A tryptophan in a loop, with an aspartate beside it, is the most distinctive residue of this site on a peptidoglycan endopeptidase from Verrucomicrobiales. The binder is a 122-residue nanobody, numbered sequentially along its chain. Every structure here is modeled, and every verdict on binding is a prediction from the modeled interface, not a measurement.

Target: MLHNGKAIPPRNAPPQVKRAIAAANSLVNKPYRLGGGHRKHYDSHYDCSGSTSFVLKEAGLLTSTRHSKLFLNYGQKGAGDWISVYAKNGHVFMVICGLRFDTTGSGRRGEGPRWRVDGRNARNFLVRHPTGL

Starting nanobody: QVQLAESGGGLVQAGGSLRLSCAASGRNSRALRMGWFRQAPGKERDFVAGIIVRAGSPYYADSVKGRFTITRDNYKNTLYLQMDSLKPEDTAVYYCKGGFFSIEENSYYRVWGQGTLVTVSS

Modelled complex:
């Protein structure tokens, strides 16, 4: 559930999922920059893979920042119960508790990471998830 | 709490088609994601296809890509799985699964349907 552009974590969410939501919320409305979040964990700008890496690292679900291509083999195959990572060459985004966290909206390009309410075609993406989530 | 009910299963010849439906009933909860799983005899439930309701992002297991299509009718609150070019290895009990948010309880919960049997004969 979204309130003022931030996700409210479900009371029954596992701790890692609550940390992921809190981390994602901290990036809402940060501007986009290619390479953002890759040299610095705490950065002023994030790109798709930098923001995804940030969220997963804050949740304890990733040890080092990855470019989008390297998410193609992240964790386990398929959608997770709580967290799913959608990846292709050139882009990556997350779905957490059914809410999409992404640097791209349907009508805008190059926007920084935020919770998106519009749809996105994921036909060309592989879906991965952290083990047990 | 929401309840899910599958329908549309049956016996079909290899190469044939079936359309599965999953009706969601209940109130005070919002569907955030929905999907289909299947369980062949003696095996675990395997993912088939899923959709993020508000995001409109369908995704598929490799074994069904190009043959199966997942859709949702927002007005009927019904999830569909169109299955084309069916093979004997698609024989399984097919389950609908949904992820729902209860506004009143501030909780995310998952619901399974009871399943519908699909048998594909050679």
């Amino acid at each position: 559930m979204l309130h003022n552009g931030k996700a409210i974590p479900p009371r029954n969410a596992p701790p890692q999922v609550k940390r992921a939501i809190a981390a994602a919320n901290s990036l809402v409305n940060k501007p986009y920059r290619l390479g953002g979040g890759h040299r610095k964990h705490y950065d002023s700008h994030y790109d798709c893979s930098g923001s995804t890496s940030f969220v997963l690292k804050e949740a304890g679900l990733l040890t080092s920042t990855r470019h989008s291509k390297l998410f193609l083999n992240y964790g386990q195959k398929g959608a997770g119960d709580w967290i799913s990572v959608y990846a292709k060459n050139g882009h990556v985004f997350m779905v957490i508790c059914g809410l999409r966290f992404d640097t791209t909206g349907s009508g805008r390009r190059g926007e920084g990471p935020r919770w998106r309410v519009d749809g996105r075609n994921a036909r060309n993406f592989l879906v991965r998830h952290p083990t047990g989530l | 709490q929401v309840q899910l009910a599958e329908s549309g299963g049956g016996l079909v010849q290899a190469g044939g088609s079936l359309r599965l439906s999953c009706a969601a009933s209940g109130r005070n909860s919002r569907a955030l994601r929905m999907g289909w799983f299947r369980q062949a005899p003696g095996k675990e439930r395997d993912f088939v296809a899923g959709i993020i309701v508000r995001a409109g992002s369908p995704y598929y297991a490799d074994s069904v890509k190009g043959r199966f299509t997942i859709t949702r009718d927002n007005y009927k609150n019904t999830l569909y799985l169109q299955m084309d070019s069916l093979k004997p290895e698609d024989t399984a009990v097919y389950y609908c699964k949904g992820g729902f948010f209860s506004i009143e309880e501030n909780s995310y919960y998952r619901v399974w349907g009871q399943g519908t049997l699909v048998t594909v004969s050679s």

The first variant makes the mutation R54→I in the binder's CDR2. The arginine has no contacts to describe, since the starting design cannot be placed reliably on the target. The variant is predicted to behave as an improved binder and becomes the best design so far. I54 rests against the target's V95, L99, R100 and D118, and its backbone hydrogen-bonds to that of target R120. A compact hydrophobic side chain probably suits this partly greasy patch better than a positive charge near target R100.

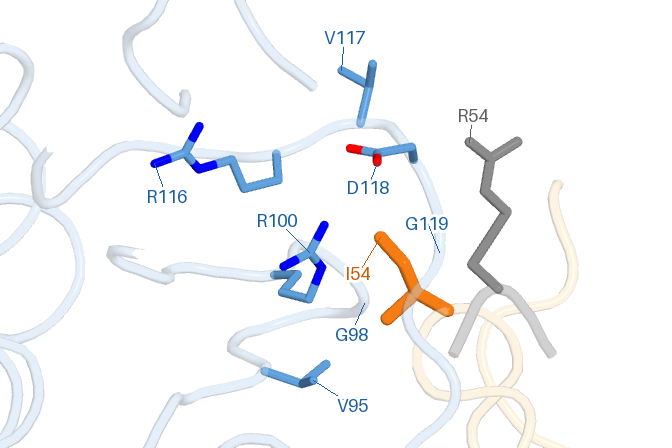
R54→I near target V95, R100 and D118, with the old binder laid onto the new pose, the old side chain gray, the new one orange and target residues blue. Each close-up shows one of several predicted models, with close polar atoms joined by dashes; the description keeps to bonds found in a majority of the models.

R30→K/L32→E/R33→N alters CDR1, where R30 has no lasting contact, L32 lies against target G98, and R33 hydrogen-bonds to the backbone of target G80. Through these mutations, predicted affinity falls sharply, and they are dropped. No reliable pose remains. A carboxylate in place of a packed leucine may be costly, as may losing the arginine, but their effects cannot be separated.

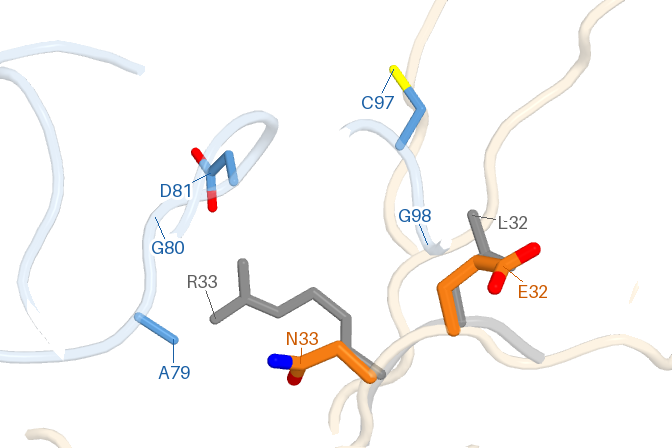
R33→N and L32→E near target G80, D81 and G98, with the variant laid onto the earlier design's pose.

Y59→F removes the hydroxyl from a CDR2 ring that leans on target A79. Predicted affinity is maintained, and Y59 stays. Phenylalanine makes the same contact, suggesting that the hydroxyl adds little.

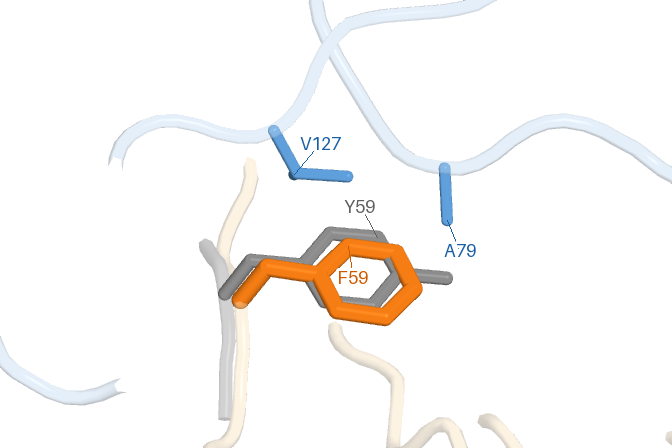
Y59→F beside target A79 and V127.

Y108→M replaces a CDR3 tyrosine that sits against target W82 and hydrogen-bonds through its backbone to target N12. The prediction marks it as affinity-enhancing, and it is carried forward. M108 keeps both contacts and also reaches the target's P10 and C97. Elsewhere, binder S57 bonds to the backbone of target A122, and binder E105 forms a salt bridge with target R11. An aliphatic chain may settle into this hydrophobic cluster more easily than a rigid phenol.

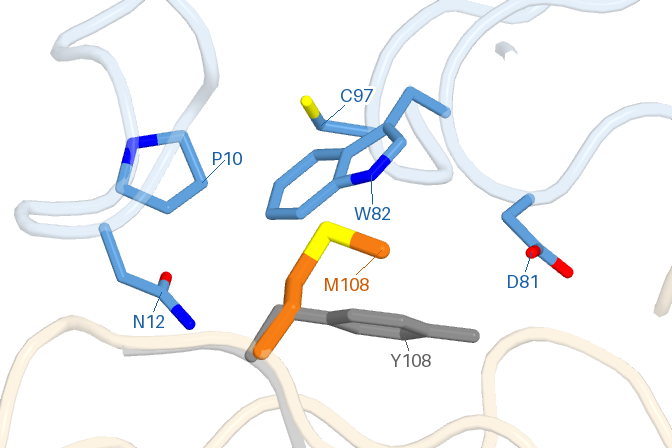
Y108→M among target P10, N12, W82 and C97.

R33→E/G56→A/K97→Y touches all three CDRs. Binder R33 and K97 both form salt bridges with target D81, while G56 only grazes target R120. Given these mutations, binding is expected to be greatly diminished, and none is kept. The variant has no dependable placement, probably because two positive partners of D81 disappear and one becomes a repelling negative charge.

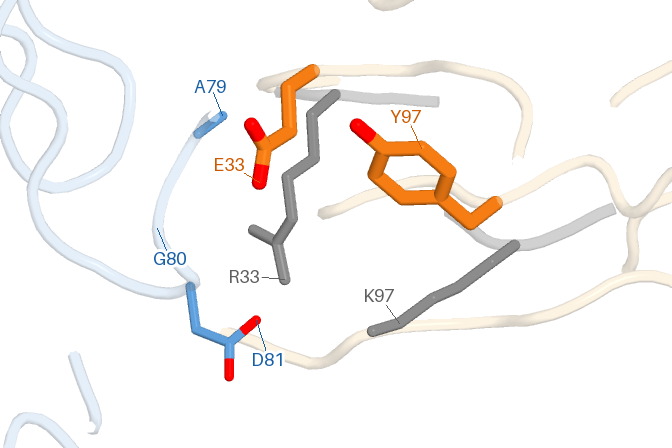
R33→E and K97→Y near target A79, G80 and D81.

In A55→L/G99→N/R110→F, the CDR2 alanine contacts target Y86 and shares a backbone hydrogen bond with target A122. In CDR3, G99 has no stable partner, and R110 pairs with target D81. This variant is modeled as an improved binder and becomes the best design so far. L55 spreads across the target's Y86, F93 and V95, N99 hydrogen-bonds to D81, and F110 lies against D81 and target W82. Binder S107 gains contact with target N12, while binder I52 and I54 lose some packing. Burying more hydrophobic surface plausibly outweighs the lost salt bridge, though no single mutation can claim the gain.

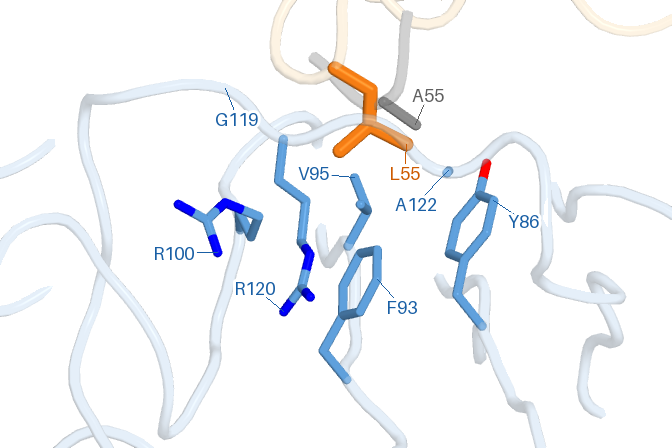
A55→L beside target Y86, F93 and V95.

L32→F/S57→L/N99→S changes the leucine on target G98, a CDR2 serine that skims target residues R120 to A122, and the asparagine bonded to target D81. With the binder modified this way, computed affinity falls steeply, and the variant is set aside. F32 still meets G98 and L57 meets A122, but S99 loses the hydrogen bond, and binder L55 slips off target V95. The two bulkier side chains may shift the binder out of its fit.

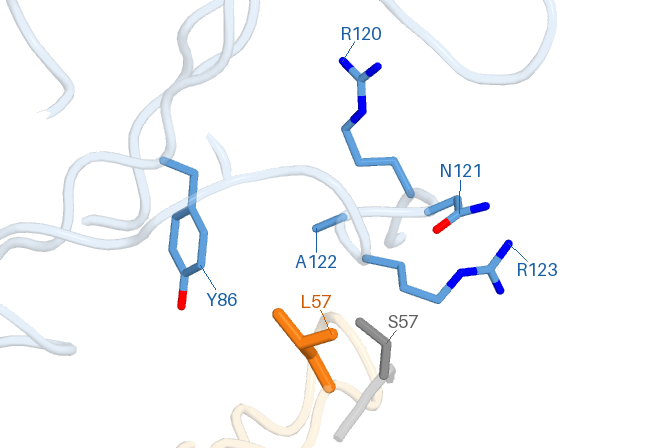
S57→L near target R120, N121 and A122.

R33→T/I52→T/M108→Y replaces the arginine on target A79 and D81, a CDR2 isoleucine just brushing target A79, Y86 and V95, and the methionine in the cluster around target W82. Predicted affinity is much worse, so the best design so far stands. T52 hydrogen-bonds to Y86, and Y108 keeps the cluster contacts and adds D81. However, T33 has no steady partner, binder N99 releases D81, and binder I54 leaves V95. Losing the arginine and restoring the tyrosine may both contribute.

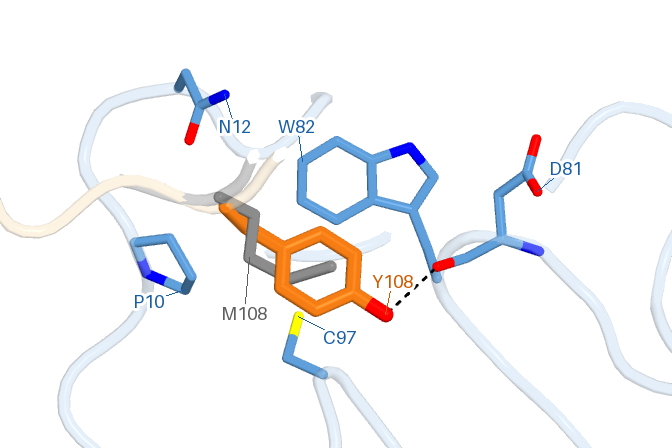
M108→Y among target P10, D81, W82 and C97.

I52→L reshapes that same loosely touching isoleucine. The mutation is predicted to be affinity-neutral and is not kept. L52 sits more closely on the target's A79, Y86 and V95, and the contacts do not explain why this brings no gain.

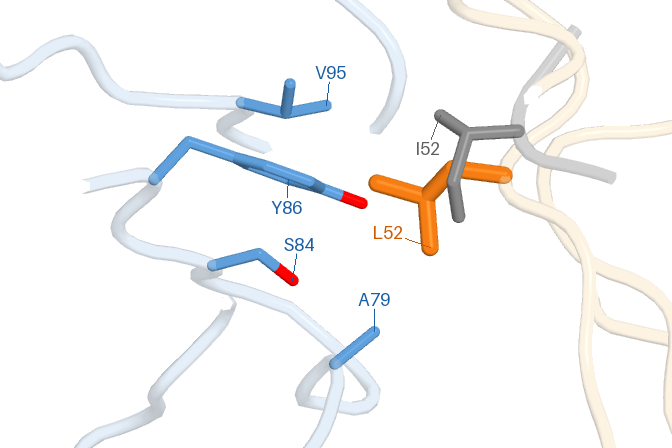
I52→L beside target A79, Y86 and V95.

S57→N lengthens the serine at the edge of the target's R120 to A122 loop. Given this mutation, binding is expected to be essentially unaltered, and S57 stays. N57 hydrogen-bonds to the A122 backbone, and binder F101 picks up target M1. A peripheral hydrogen bond may do little more than replace one made with water.

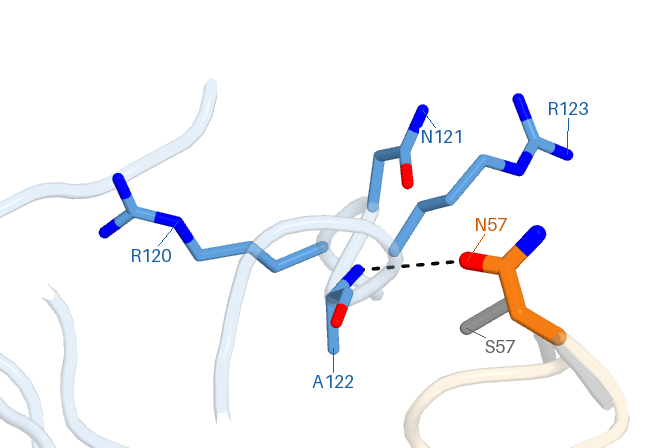
S57→N near target R120, N121 and A122.

I54→G removes the side chain resting on target V95. The variant is predicted to behave as a compromised binder, so I54 is retained. G54 makes a backbone hydrogen bond with target R120, and a few contacts appear elsewhere, but binder L55 also loses V95 and binder S107 loses target N12. Hydrophobic cover over this valine seems to matter more than the added polar contacts.

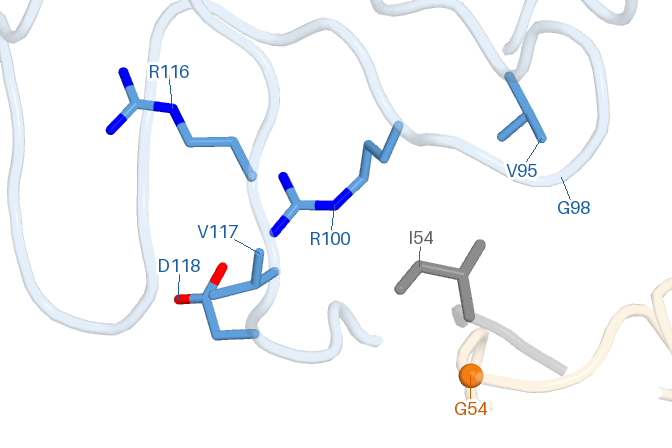
I54→G near target V95, R100 and D118.

M108→V shortens the side chain lying against the target's P10, W82 and C97. Through this change, modeled affinity holds steady, and M108 remains. V108 loses C97 but keeps P10, W82 and the backbone bond to target N12, while binder L32 now reaches C97. A smaller aliphatic residue apparently suffices.

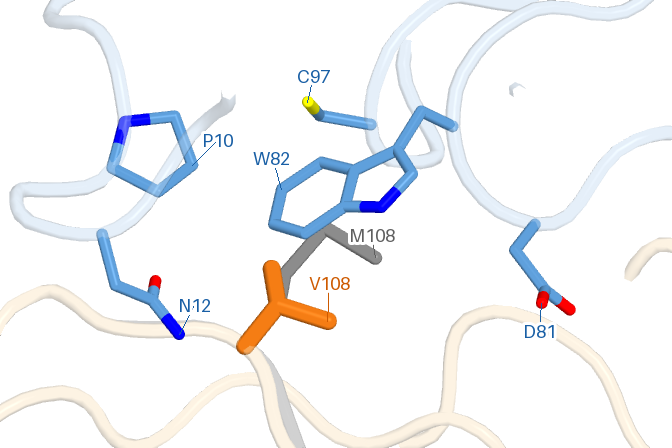
M108→V among target P10, N12, W82 and C97.

N99→G returns the asparagine bonded to target D81 to the original glycine. Predicted affinity is maintained, and the design keeps N99. The hydrogen bond disappears, as does the salt bridge from binder R33 to D81, so neither seems essential. The earlier gain from A55→L/G99→N/R110→F therefore probably comes from L55, F110 or both.

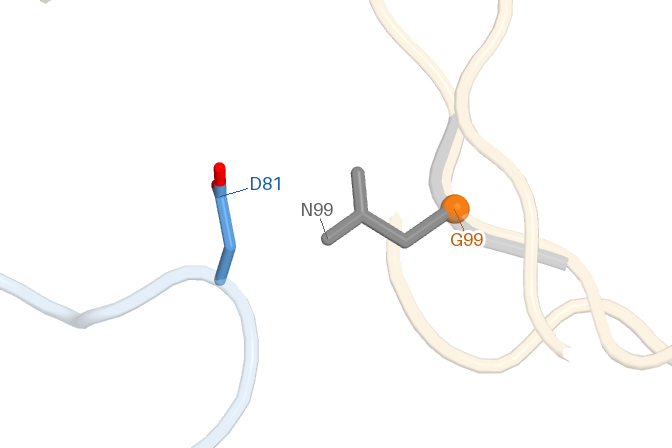
N99→G beside target D81.

S57→A/K97→M/M108→L changes the peripheral serine, the lysine paired with target D81, and the methionine beside target W82. The prediction marks the set as strongly affinity-reducing, and it is discarded. A57 grazes target A122, and L108 preserves the methionine's contacts. M97, however, finds no stable partner, binder N99 loses D81, and binder F110 loses W82. Since positions 57 and 108 tolerate other modest changes, the missing lysine charge is the likeliest cause, although it is not tested alone.

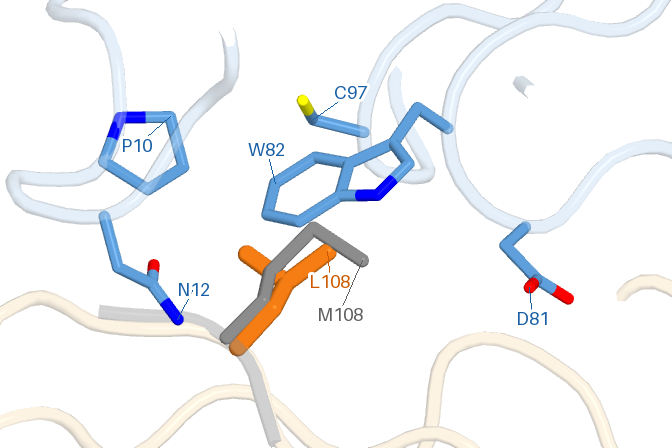
M108→L among target P10, N12, W82 and C97.

L32→F, now on its own, enlarges the CDR1 leucine on target G98. Given this mutation, binding is expected to be diminished, and L32 stays. F32 touches both target C97 and G98, so lost contact does not explain the result, and the ring may simply be too bulky. The drop is smaller than with L32→F/S57→L/N99→S, suggesting that the other mutations there add a cost.

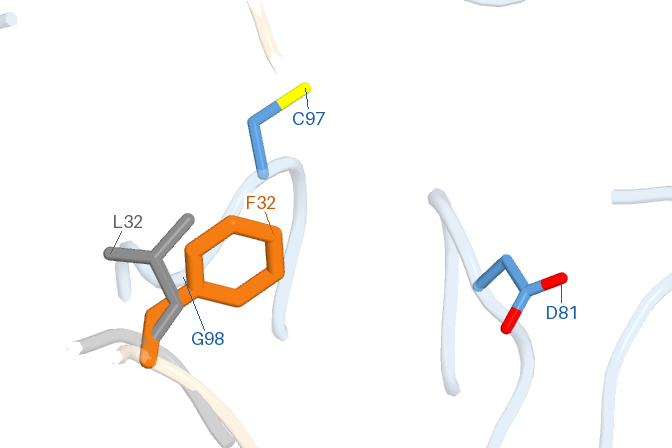
L32→F near target D81, C97 and G98.

The best design overall carries R54→I/A55→L/G99→N/Y108→M/R110→F. It has a confidently modeled interface and is predicted to bind far better than the starting nanobody.

Final nanobody: QVQLAESGGGLVQAGGSLRLSCAASGRNSRALRMGWFRQAPGKERDFVAGIIVILGSPYYADSVKGRFTITRDNYKNTLYLQMDSLKPEDTAVYYCKGNFFSIEENSMYFVWGQGTLVTVSS

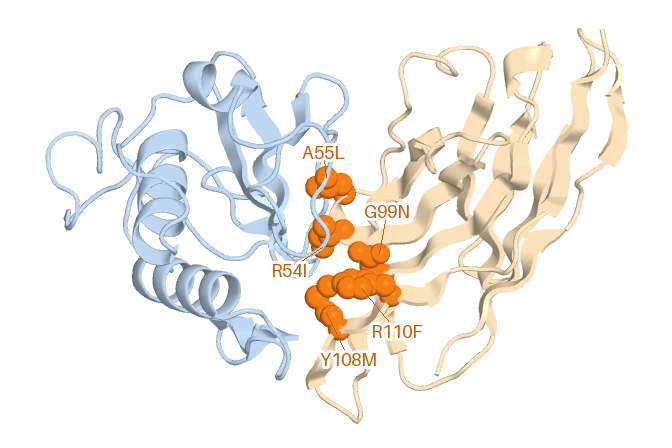
The whole final complex, with the target pale blue, the binder pale orange and the side chains that differ from the start shown as orange spheres.

The predictions favor a binder that covers two hydrophobic patches and offers positive charge to target D81. On the strand surface formed by the target's Y86, F93 and V95, they favor substantial aliphatic side chains at binder positions 54 and 55. Around the target's P10, W82 and C97, they favor methionine or valine at binder position 108, with F110 alongside in the best design. Binder K97 and R33 supply the charge, and every variant that replaces either fares far worse, though always with other mutations present. Binder residues 105 to 108 also hold the target's R11 and N12, largely through backbone hydrogen bonds.

Conservative changes at binder positions 52, 57 and 59, or glycine at 99, make little predicted difference. The predictions argue against arginine or glycine at 54, phenylalanine in place of leucine at 32, tyrosine at 108, and removing the positive charges at 33 and 97.